# Tuning a minibinder against a CGNR zinc finger protein

The target is a CGNR zinc finger domain-containing protein from Microbacteriaceae.

Target sequence: MNIPHTTATTPVLLDLVNSRLVLAEAIYDELGDDAAASAWLRAHGGSGSTAEVEGARRAREAFVPFLRGEASAEVFEPWLSAMHQSASLADGRLVWSLTADDEHVIGVRALTEWDALQSATGSRIRPCANPECQHFLVDHSKANSRKWHSMDSCGNRMKSRRHYARSKELAS

Starting binder sequence: NKEEMLKIIEIFREELKENGIDKSDEIDSLMDFLKNEKDEELRSRGFRMAVAKFEKALEKAAQ

Co-folded model of the target and the binder:
């Protein structure tokens, strides 16, 4: 399958690393159920095949700790080894195609997007600065200094959790 | 919208209970998340993930 290099493809990296939500009482995972994961991939321009679903889960397992600074770039070796680039001639110009098998295509797309998010001021994709928050953000602004995925959400969540814990402590 | 999401989750609480599945603590945490998350896209994603999980639990209970 050819991997497009244009903005015509639905971006996948940010949604992939935000596809799992752990609340105090439960785990919610957009890629947890095979049928749901297949639909999720089709919504992101993928095939939704079994191999693609398994590949997307493995890509998330690599990207999440990498973006958190908990793993090195060595985690991407399987995708770097699996991507291939070829050329053809069209209208008197070279046309380049990037390809990978279904097992690796989502990770390769995500790597291409991650690369495009690197800038002189650093990476535009990063985890929310709230240590209890599991969300990732992309900052397209010139300053590239956004710390939280949402000030109100993270601020309010921290306040609510402190208040709730104090209320339970006082009630016991 | 947020209010509709909360109503739908309460319906799932009752349907799960009717099928012998008590997820009250989980649903309380989910309701708090839905009430306080101001990022509409992340709120909607959390809602959809929870609905899919609860629908699967109800399907399994019906077998």
């Amino acid at each position: 399958m050819n991997i497009p290099h244009t903005t015509a493809t639905t971006p996948v990296l940010l949604d992939l690393v935000n596809s799992r939500l752990v609340l105090a009482e439960a785990i919610y995972d957009e890629l947890g159920d095979d049928a749901a994961a297949s639909a999720w991939l089709r919504a992101h321009g993928g095939s939704g095949s079994t191999a693609e679903v398994e590949g997307a889960r493995r890509a998330r397992e690599a990207f999440v700790p990498f973006l958190r600074g908990e793993a090195s770039a060595e985690v991407f070796e399987p995708w770097l080894s699996a991507m291939h680039q070829s050329a053809s001639l069209a209208d008197g110009r070279l046309v380049w195609s990037l390809t990978a098998d279904d097992e690796h295509v989502i990770g390769v797309r995500a790597l291409t997007e991650w690369d495009a998010l690197q800038s002189a001021t650093g990476s535009r994709i990063r985890p929310c600065a709230n240590p209890e928050c599991q969300h990732f953000l992309v900052d397209h602004s010139k300053a590239n200094s956004r710390k939280w995925h949402s000030m109100d959400s993270c601020g309010n969540r921290m306040k609510s959790r402190r208040h709730y814990a104090r209320s339970k402590e006082l009630a016991s | 919208n947020k209010e509709e999401m909360l109503k739908i989750i309460e319906i799932f609480r009752e349907e799960l209970k009717e099928n012998g599945i008590d997820k009250s603590d989980e649903i309380d945490s989910l309701m708090d998340f839905l009430k306080n998350e101001k990022d509409e896209e992340l709120r909607s994603r959390g809602f959809r993930m929870a609905v899919a999980k609860f629908e699967k639990a109800l399907e399994k209970a019906a077998q």

Every structure and effect on binding here is computed rather than measured, reflecting a model's judgment of the interface.

## The loop and its flanking helices

The first variant, E37Y, changes the loop between the binder's second and third helices, where Glu37 hydrogen-bonds to target Ser153. Following this mutation, the binder is predicted to bind more weakly. The variant cannot be placed reliably on the target, so its contacts are unknown, though a bulky ring may be a poor substitute for a carboxylate at this polar spot.

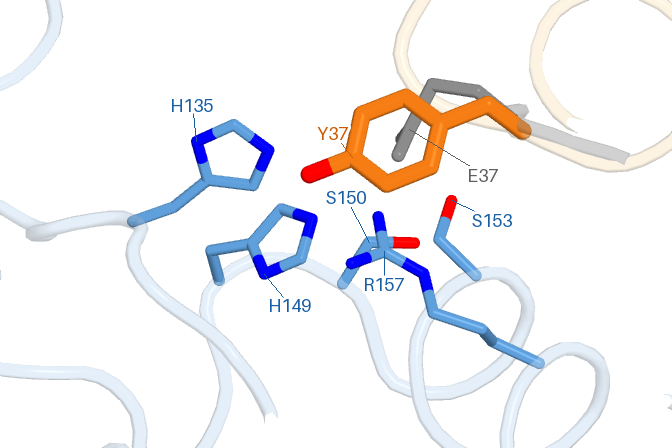
E37Y laid onto the earlier pose, with the old side chain in gray, the new one in orange, and target residues including His149, Ser153 and Arg157 in blue. In every panel, a dashed line is a polar contact in that particular model; the text counts only contacts that most of the models share.

E26K/R45F alters two charged binder residues. Glu26 in helix 2 rests against target Ala26 and Tyr28, hydrogen-bonding to the latter. Arg45 in helix 3 forms salt bridges with target Asp15 and Glu30 and hydrogen bonds to the target backbone at Asp15 and Asn18. Predicted binding deteriorates, and no dependable pose emerges. Losing these polar links is a plausible cause, but the two effects cannot be separated.

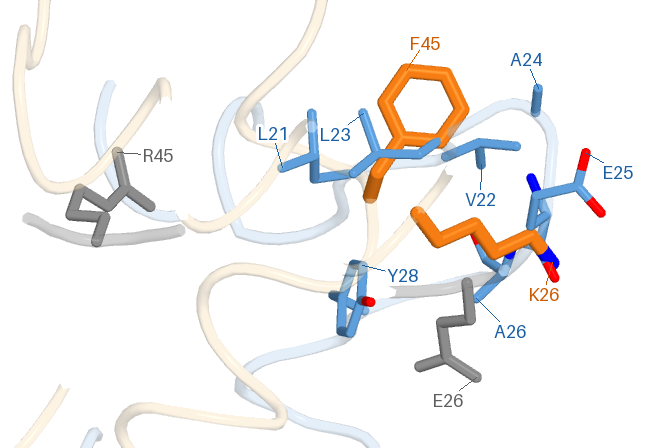
E26K/R45F laid onto the earlier pose, near target Leu21, Leu23, Ala26 and Tyr28.

K53L replaces a helix 3 lysine that lies against target Tyr28 and hydrogen-bonds to the backbone of target Ile27. The computed binding outlook is negative. The new arrangement is uncertain, but a leucine side chain cannot donate that hydrogen bond, which may account for the decline.

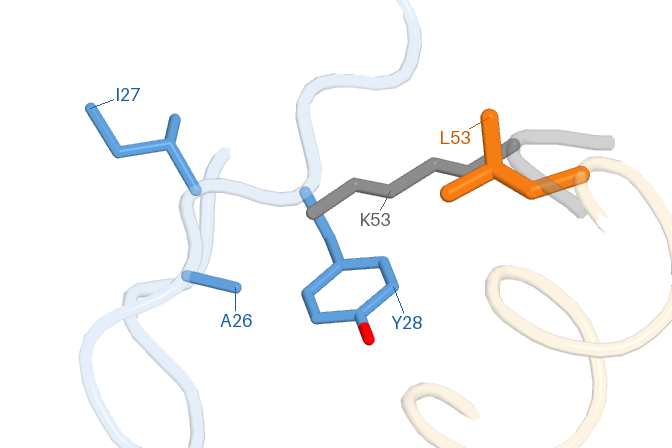
K53L beside target Ala26, Ile27 and Tyr28.

E26S/D39G shortens binder Glu26, the partner of target Ala26 and Tyr28, and removes the side chain of loop residue Asp39, which only grazes target His149 and Ser153. Following these mutations, the binder is expected to bind more weakly, and its position is unresolved. Serine may lack the necessary reach, or glycine may loosen the loop. The starting sequence remains the best design so far.

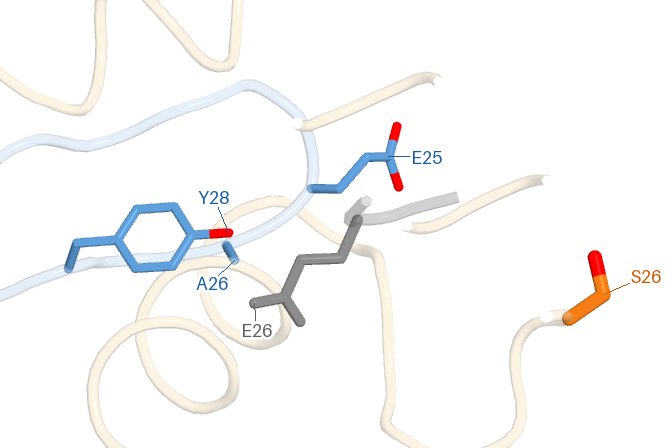
E26S laid onto the earlier pose, beside target Glu25, Ala26 and Tyr28.

## Around the target's histidines and leucines

I8T/L42Y changes binder Ile8, which sits in helix 1 without a stable target contact, and Leu42, which packs from helix 3 against target His135 and His149. Predicted binding improves, and both mutations are carried forward. Tyr42 keeps the histidine contacts and reaches target Leu21, while binder Met49 trades target Asp29 for Ser19. Thr8 makes no lasting contact. An aromatic ring may fit the histidines better, although neither mutation is tested alone.

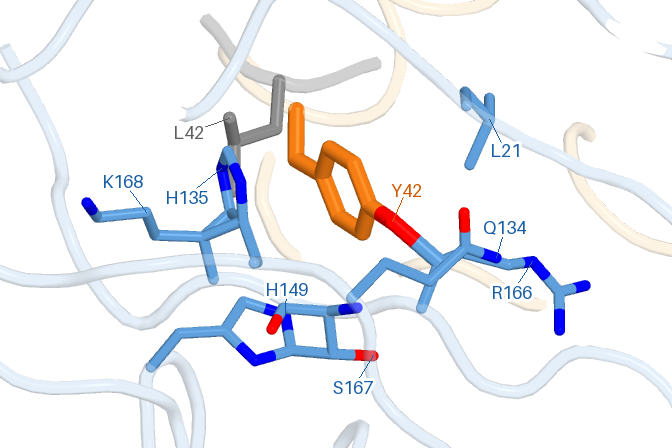
L42Y among target residues including Leu21, His135 and His149.

G46L adds a side chain one turn further along helix 3, where Gly46 only brushes target Leu21. The computed binding outlook is positive, making this the best design so far. Leu46 packs against target Leu21 and Tyr28. Nearby, binder Leu30 loses target Leu23, Tyr42 loses target Leu21, and Met49 returns from target Ser19 to Asp29. Leucine probably fills a hydrophobic gap, and it also tends to support a helix better than glycine.

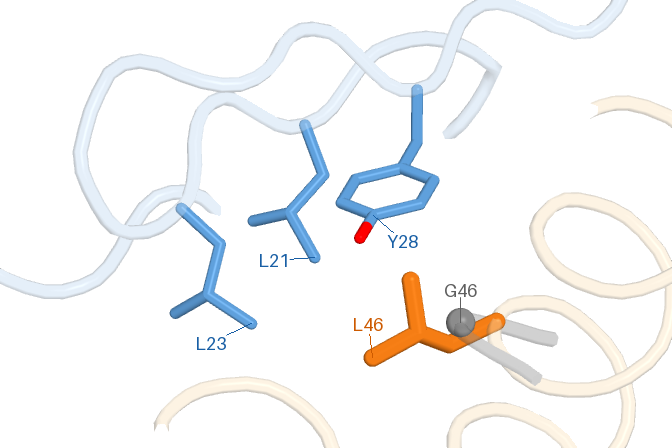
G46L facing target Leu21, Leu23 and Tyr28.

S29N enlarges a helix 2 residue that touches target Leu23. Following this mutation, the binder is predicted to bind more strongly, and Asn29 is kept. It touches the same leucine, while binder Arg45 loses its hydrogen bond to the backbone of target Asp15. These contacts do not explain the gain.

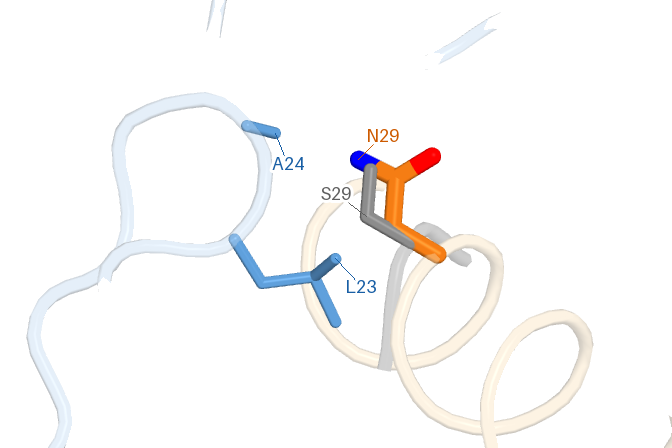
S29N next to target Leu23 and Ala24.

## Positions away from the contact surface

M31V puts a shorter, branched side chain in helix 2, where Met31 has no consistent target partner. Predicted binding remains comparable, so the mutation is not kept. Val31 has no partner either. Binder Tyr42 and Met49 both pick up target Leu21, showing that added contacts need not bring a better prediction.

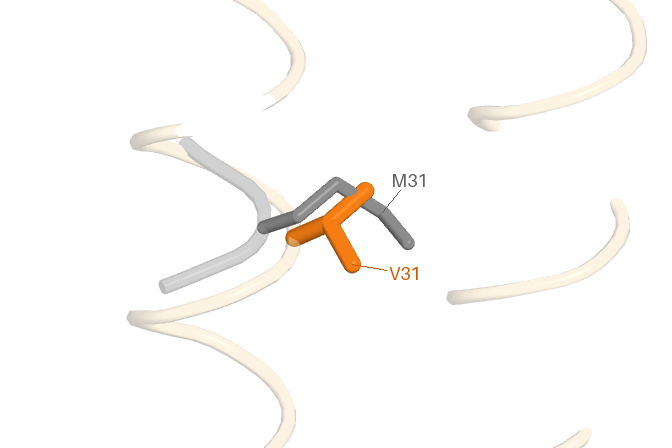
M31V, with no target residue close enough to draw.

E59A/K60E changes two charged residues near the end of helix 3, neither of which engages the target. The computed binding outlook is neutral, and the pair is set aside. Binder Tyr42 and Met49 again reach target Leu21, but the new side chains stay off the interface, probably explaining why their charge matters little.

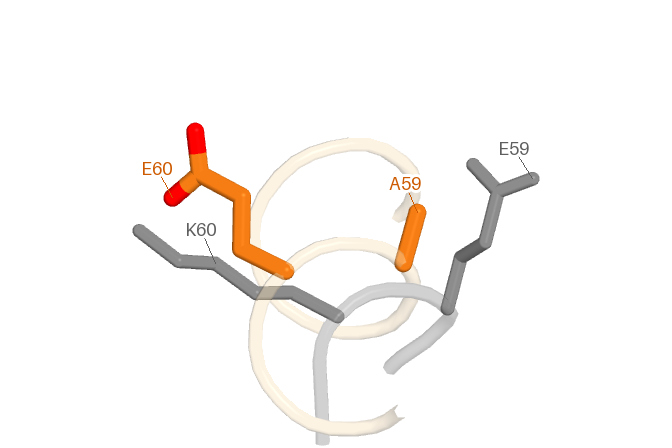
E59A/K60E, with no target residue near enough to show.

I11E introduces a charge in helix 1, where Ile11 makes no stable target contact. Following this mutation, the binder is expected to bind about as strongly as before. Glu11 also finds no partner, and the best design so far remains I8T/S29N/L42Y/G46L.

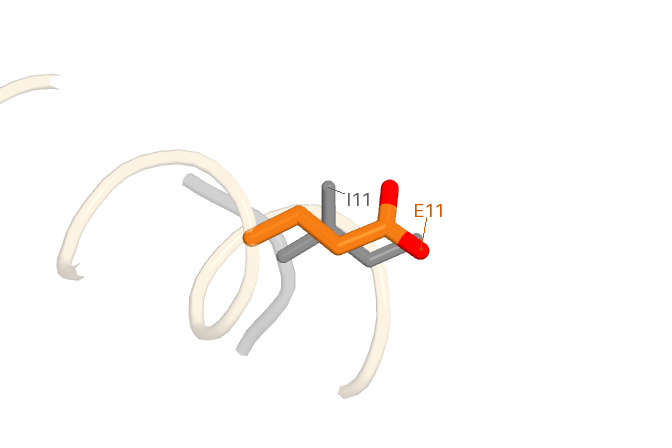
I11E, with no target residue within drawing range.

## The interface center and its charged neighbors

E37K/L46F combines a charge reversal with a larger hydrophobic side chain. Binder Glu37 now hydrogen-bonds to target His149 and Ser153 and forms a salt bridge with target Arg157, while Leu46 lies against target Leu21 and Tyr28. Predicted binding deteriorates sharply, and the binder shifts.

Lys37 retains only target His149, whereas Phe46 adds target Ser19 and Arg20. Some contacts form elsewhere, but binder Lys38 loses target Asp152, Tyr42 loses target His149, and Lys53 loses its bond to target Ile27. The missing salt bridge, displacement by the larger ring, or both could be responsible.

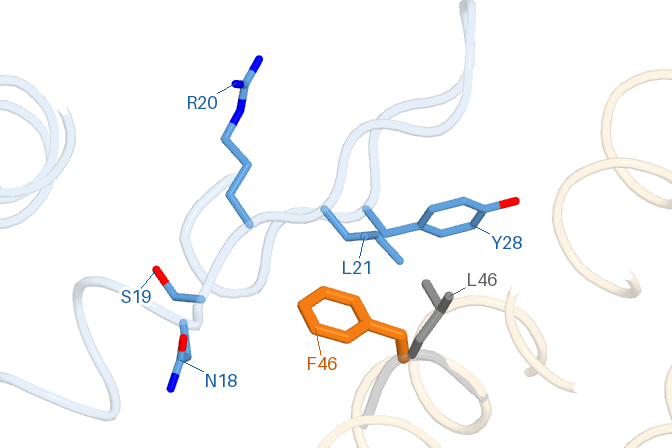
L46F with the old binder laid onto the new pose, near target Ser19, Arg20, Leu21 and Tyr28.

R45E reverses the charge of binder Arg45, which pairs with target Asp15 and Glu30 and leans on target Asn18. The computed binding outlook is strongly negative. Glu45 sits near the like charge of target Glu30, and the pose moves. Hydrogen bonds from the binder's loop to target His149 and Ser153 are lost, as is the packing of Leu46 against target Leu21. Replacing attraction with repulsion seems to unsettle the wider interface.

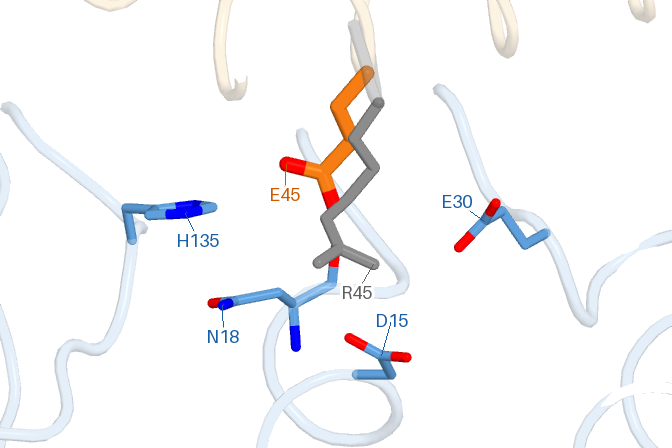
R45E near target Asp15, Asn18, Glu30 and His135.

Y42L/R45A restores leucine against target His135 and His149 and trims away the arginine that bridges target Asp15 and Glu30. Following these mutations, the binder is predicted to bind more weakly. Leu42 still touches both histidines, but Ala45 has no steady partner. Either mutation may contribute, though the milder decline than with R45E suggests that losing the positive charge costs less than reversing it.

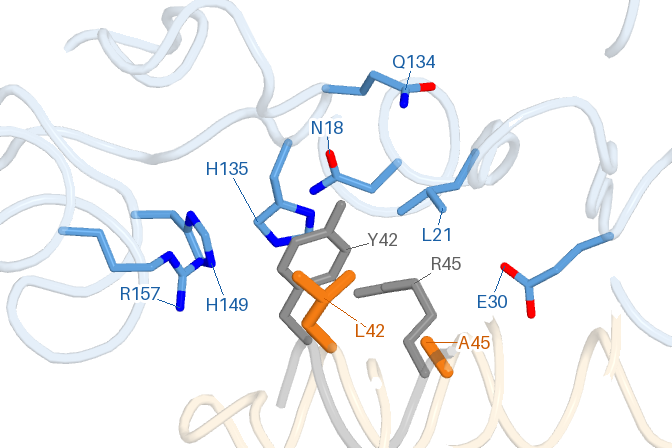
Y42L/R45A near target Asn18, Glu30, His135 and His149.

N29Q/M49E lengthens binder Asn29, which touches target Leu23, and replaces Met49, which packs from helix 3 against target Tyr28 and Glu30. Predicted binding deteriorates greatly. Gln29 now contacts target Ala24 and hydrogen-bonds to its backbone, Glu49 keeps only target Tyr28, and binder Tyr42 loses target His149. A carboxylate plausibly suits this partly hydrophobic, partly acidic surface poorly, but Gln29 may share the blame.

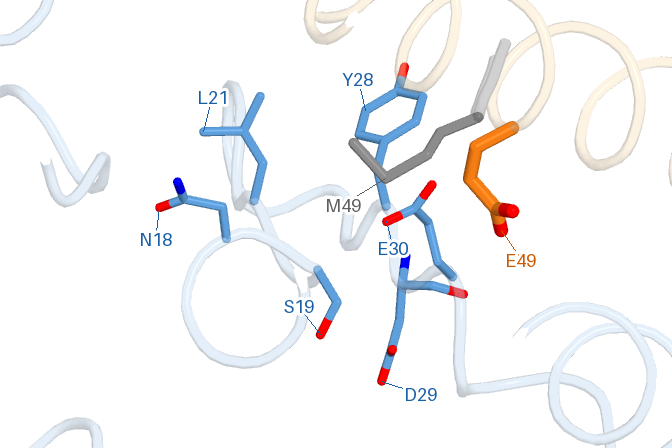
M49E among target residues including Leu21, Tyr28, Asp29 and Glu30.

N36T/Y42K changes Asn36 in binder helix 2, which touches target Asn156, along with the tyrosine lying against target His135 and His149. The computed binding outlook is negative, leaving the best design so far unchanged. Thr36 has no lasting contact, and Lys42 keeps only target His135. Reduced packing at either position could explain the decline.

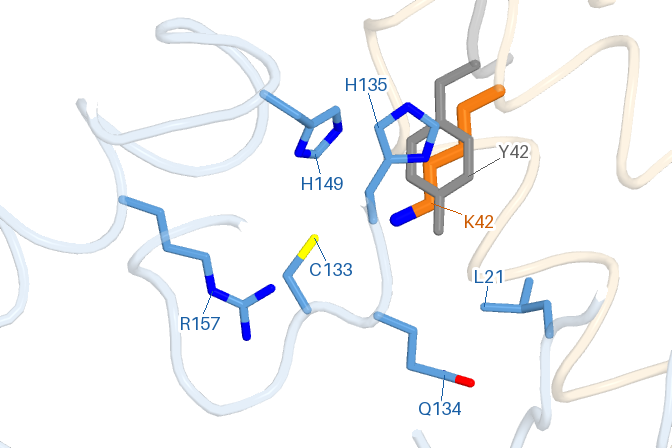
Y42K near target His135, His149 and Arg157.

## Hydrophobic positions around the interface

F33A/K60E removes a helix 2 ring that packs against target Leu23 and Arg157, and reverses the charge of binder Lys60, which lies off the interface. Following these mutations, the binder is predicted to bind more strongly, and both are carried forward.

Ala33 still touches target Leu23, and Glu60 has no stable partner. Binder Tyr42 gains a hydrogen bond to the backbone of target Phe136, Met49 adds target Arg20 and Leu21, and Leu46 loses target Tyr28. The smaller residue may let helix 3 settle more favorably. The neutral result for E59A/K60E points toward F33A as the cause without isolating it.

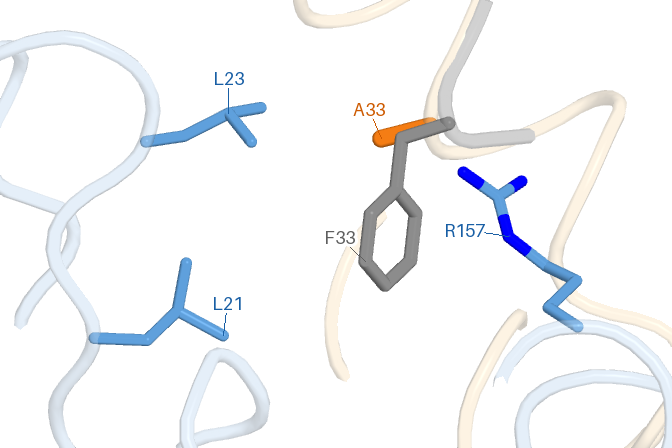
F33A beside target Leu21, Leu23 and Arg157.

F54Y adds a hydroxyl to a helix 3 ring that only skims target Tyr28. Predicted binding remains comparable, so Phe54 stays. Tyr54 packs against and hydrogen-bonds to target Tyr28, and binder Leu30 touches it too, but binder Glu26 loses its hold on that residue. One set of interactions appears simply to replace another.

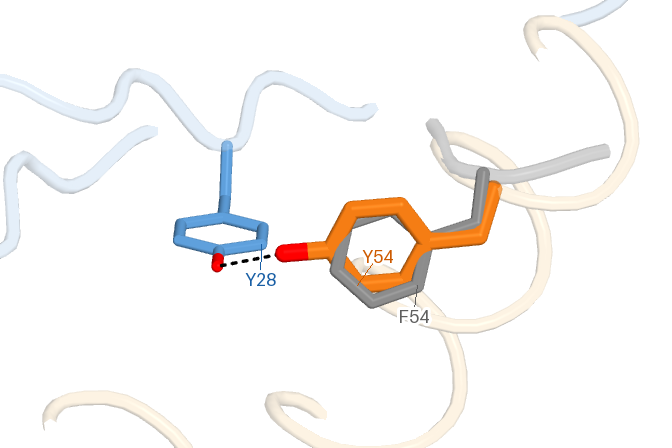
F54Y beside target Tyr28.

I21V shortens a residue in the loop between binder helices 1 and 2, where Ile21 has no consistent target contact. The computed binding outlook is neutral, and the mutation is not kept. Val21 likewise stays off the interface, which probably explains the lack of effect.

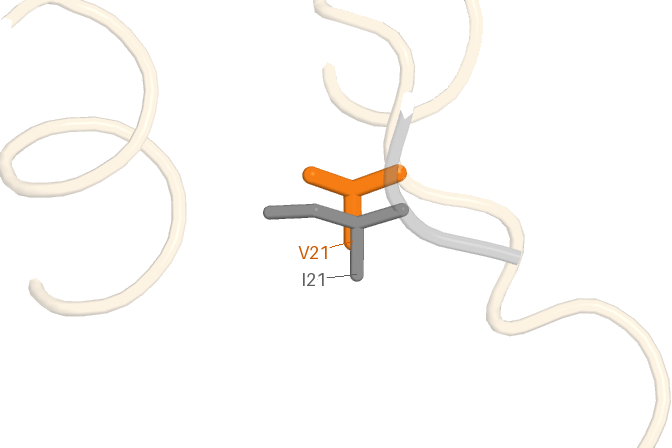
I21V, with no target residue close enough to appear.

## The whole interface

The best design overall carries I8T/S29N/F33A/L42Y/G46L/K60E. Its predicted binding is far better than that of the starting design, and its interface is modelled with confidence.

Final binder sequence: NKEEMLKTIEIFREELKENGIDKSDEIDNLMDALKNEKDEEYRSRLFRMAVAKFEKALEEAAQ

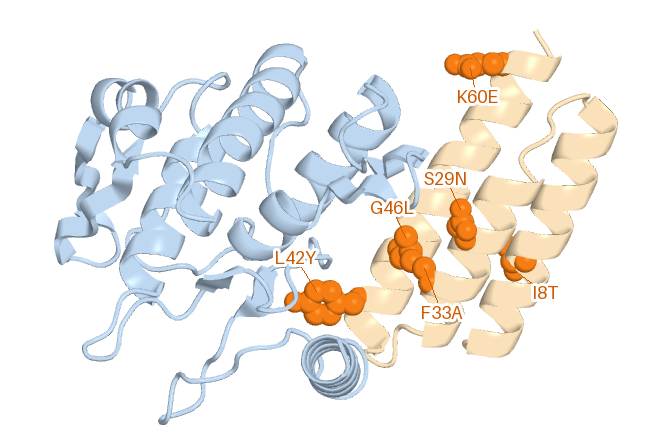
The final complex, with the target in pale blue, the binder in pale orange, and side chains that differ from the start as orange spheres.

The predictions favor an interface carried mainly by binder helix 3. They favor arginine at position 45, facing target Asp15 and Glu30, and tyrosine at 42, where its ring meets target His135 and His149 and it can hydrogen-bond to the target backbone. Hydrophobic Leu46, Met49 and Ala50 together cover target Leu21 and Tyr28. Further along, binder Lys53 donates a hydrogen bond to the backbone of target Ile27, and Lys56 pairs with target Asp33, although positions 50 and 56 are never varied.

On either side, the predictions favor keeping binder Glu26 and Glu37 as hydrogen-bond partners for target Tyr28 and for target His149 and Ser153, respectively, with binder Lys38 holding target Asp152 and Ser153. In helix 2, they prefer asparagine at 29 and, less certainly, a small residue at 33.

The clearest changes to avoid are a negative charge at binder position 45, tyrosine at 37 and leucine at 53. Paired mutations also caution against replacing Glu26 or introducing lysine at 37 or 42, phenylalanine at 46 or glutamate at 49. Variants that change only positions away from the target leave predicted binding about the same.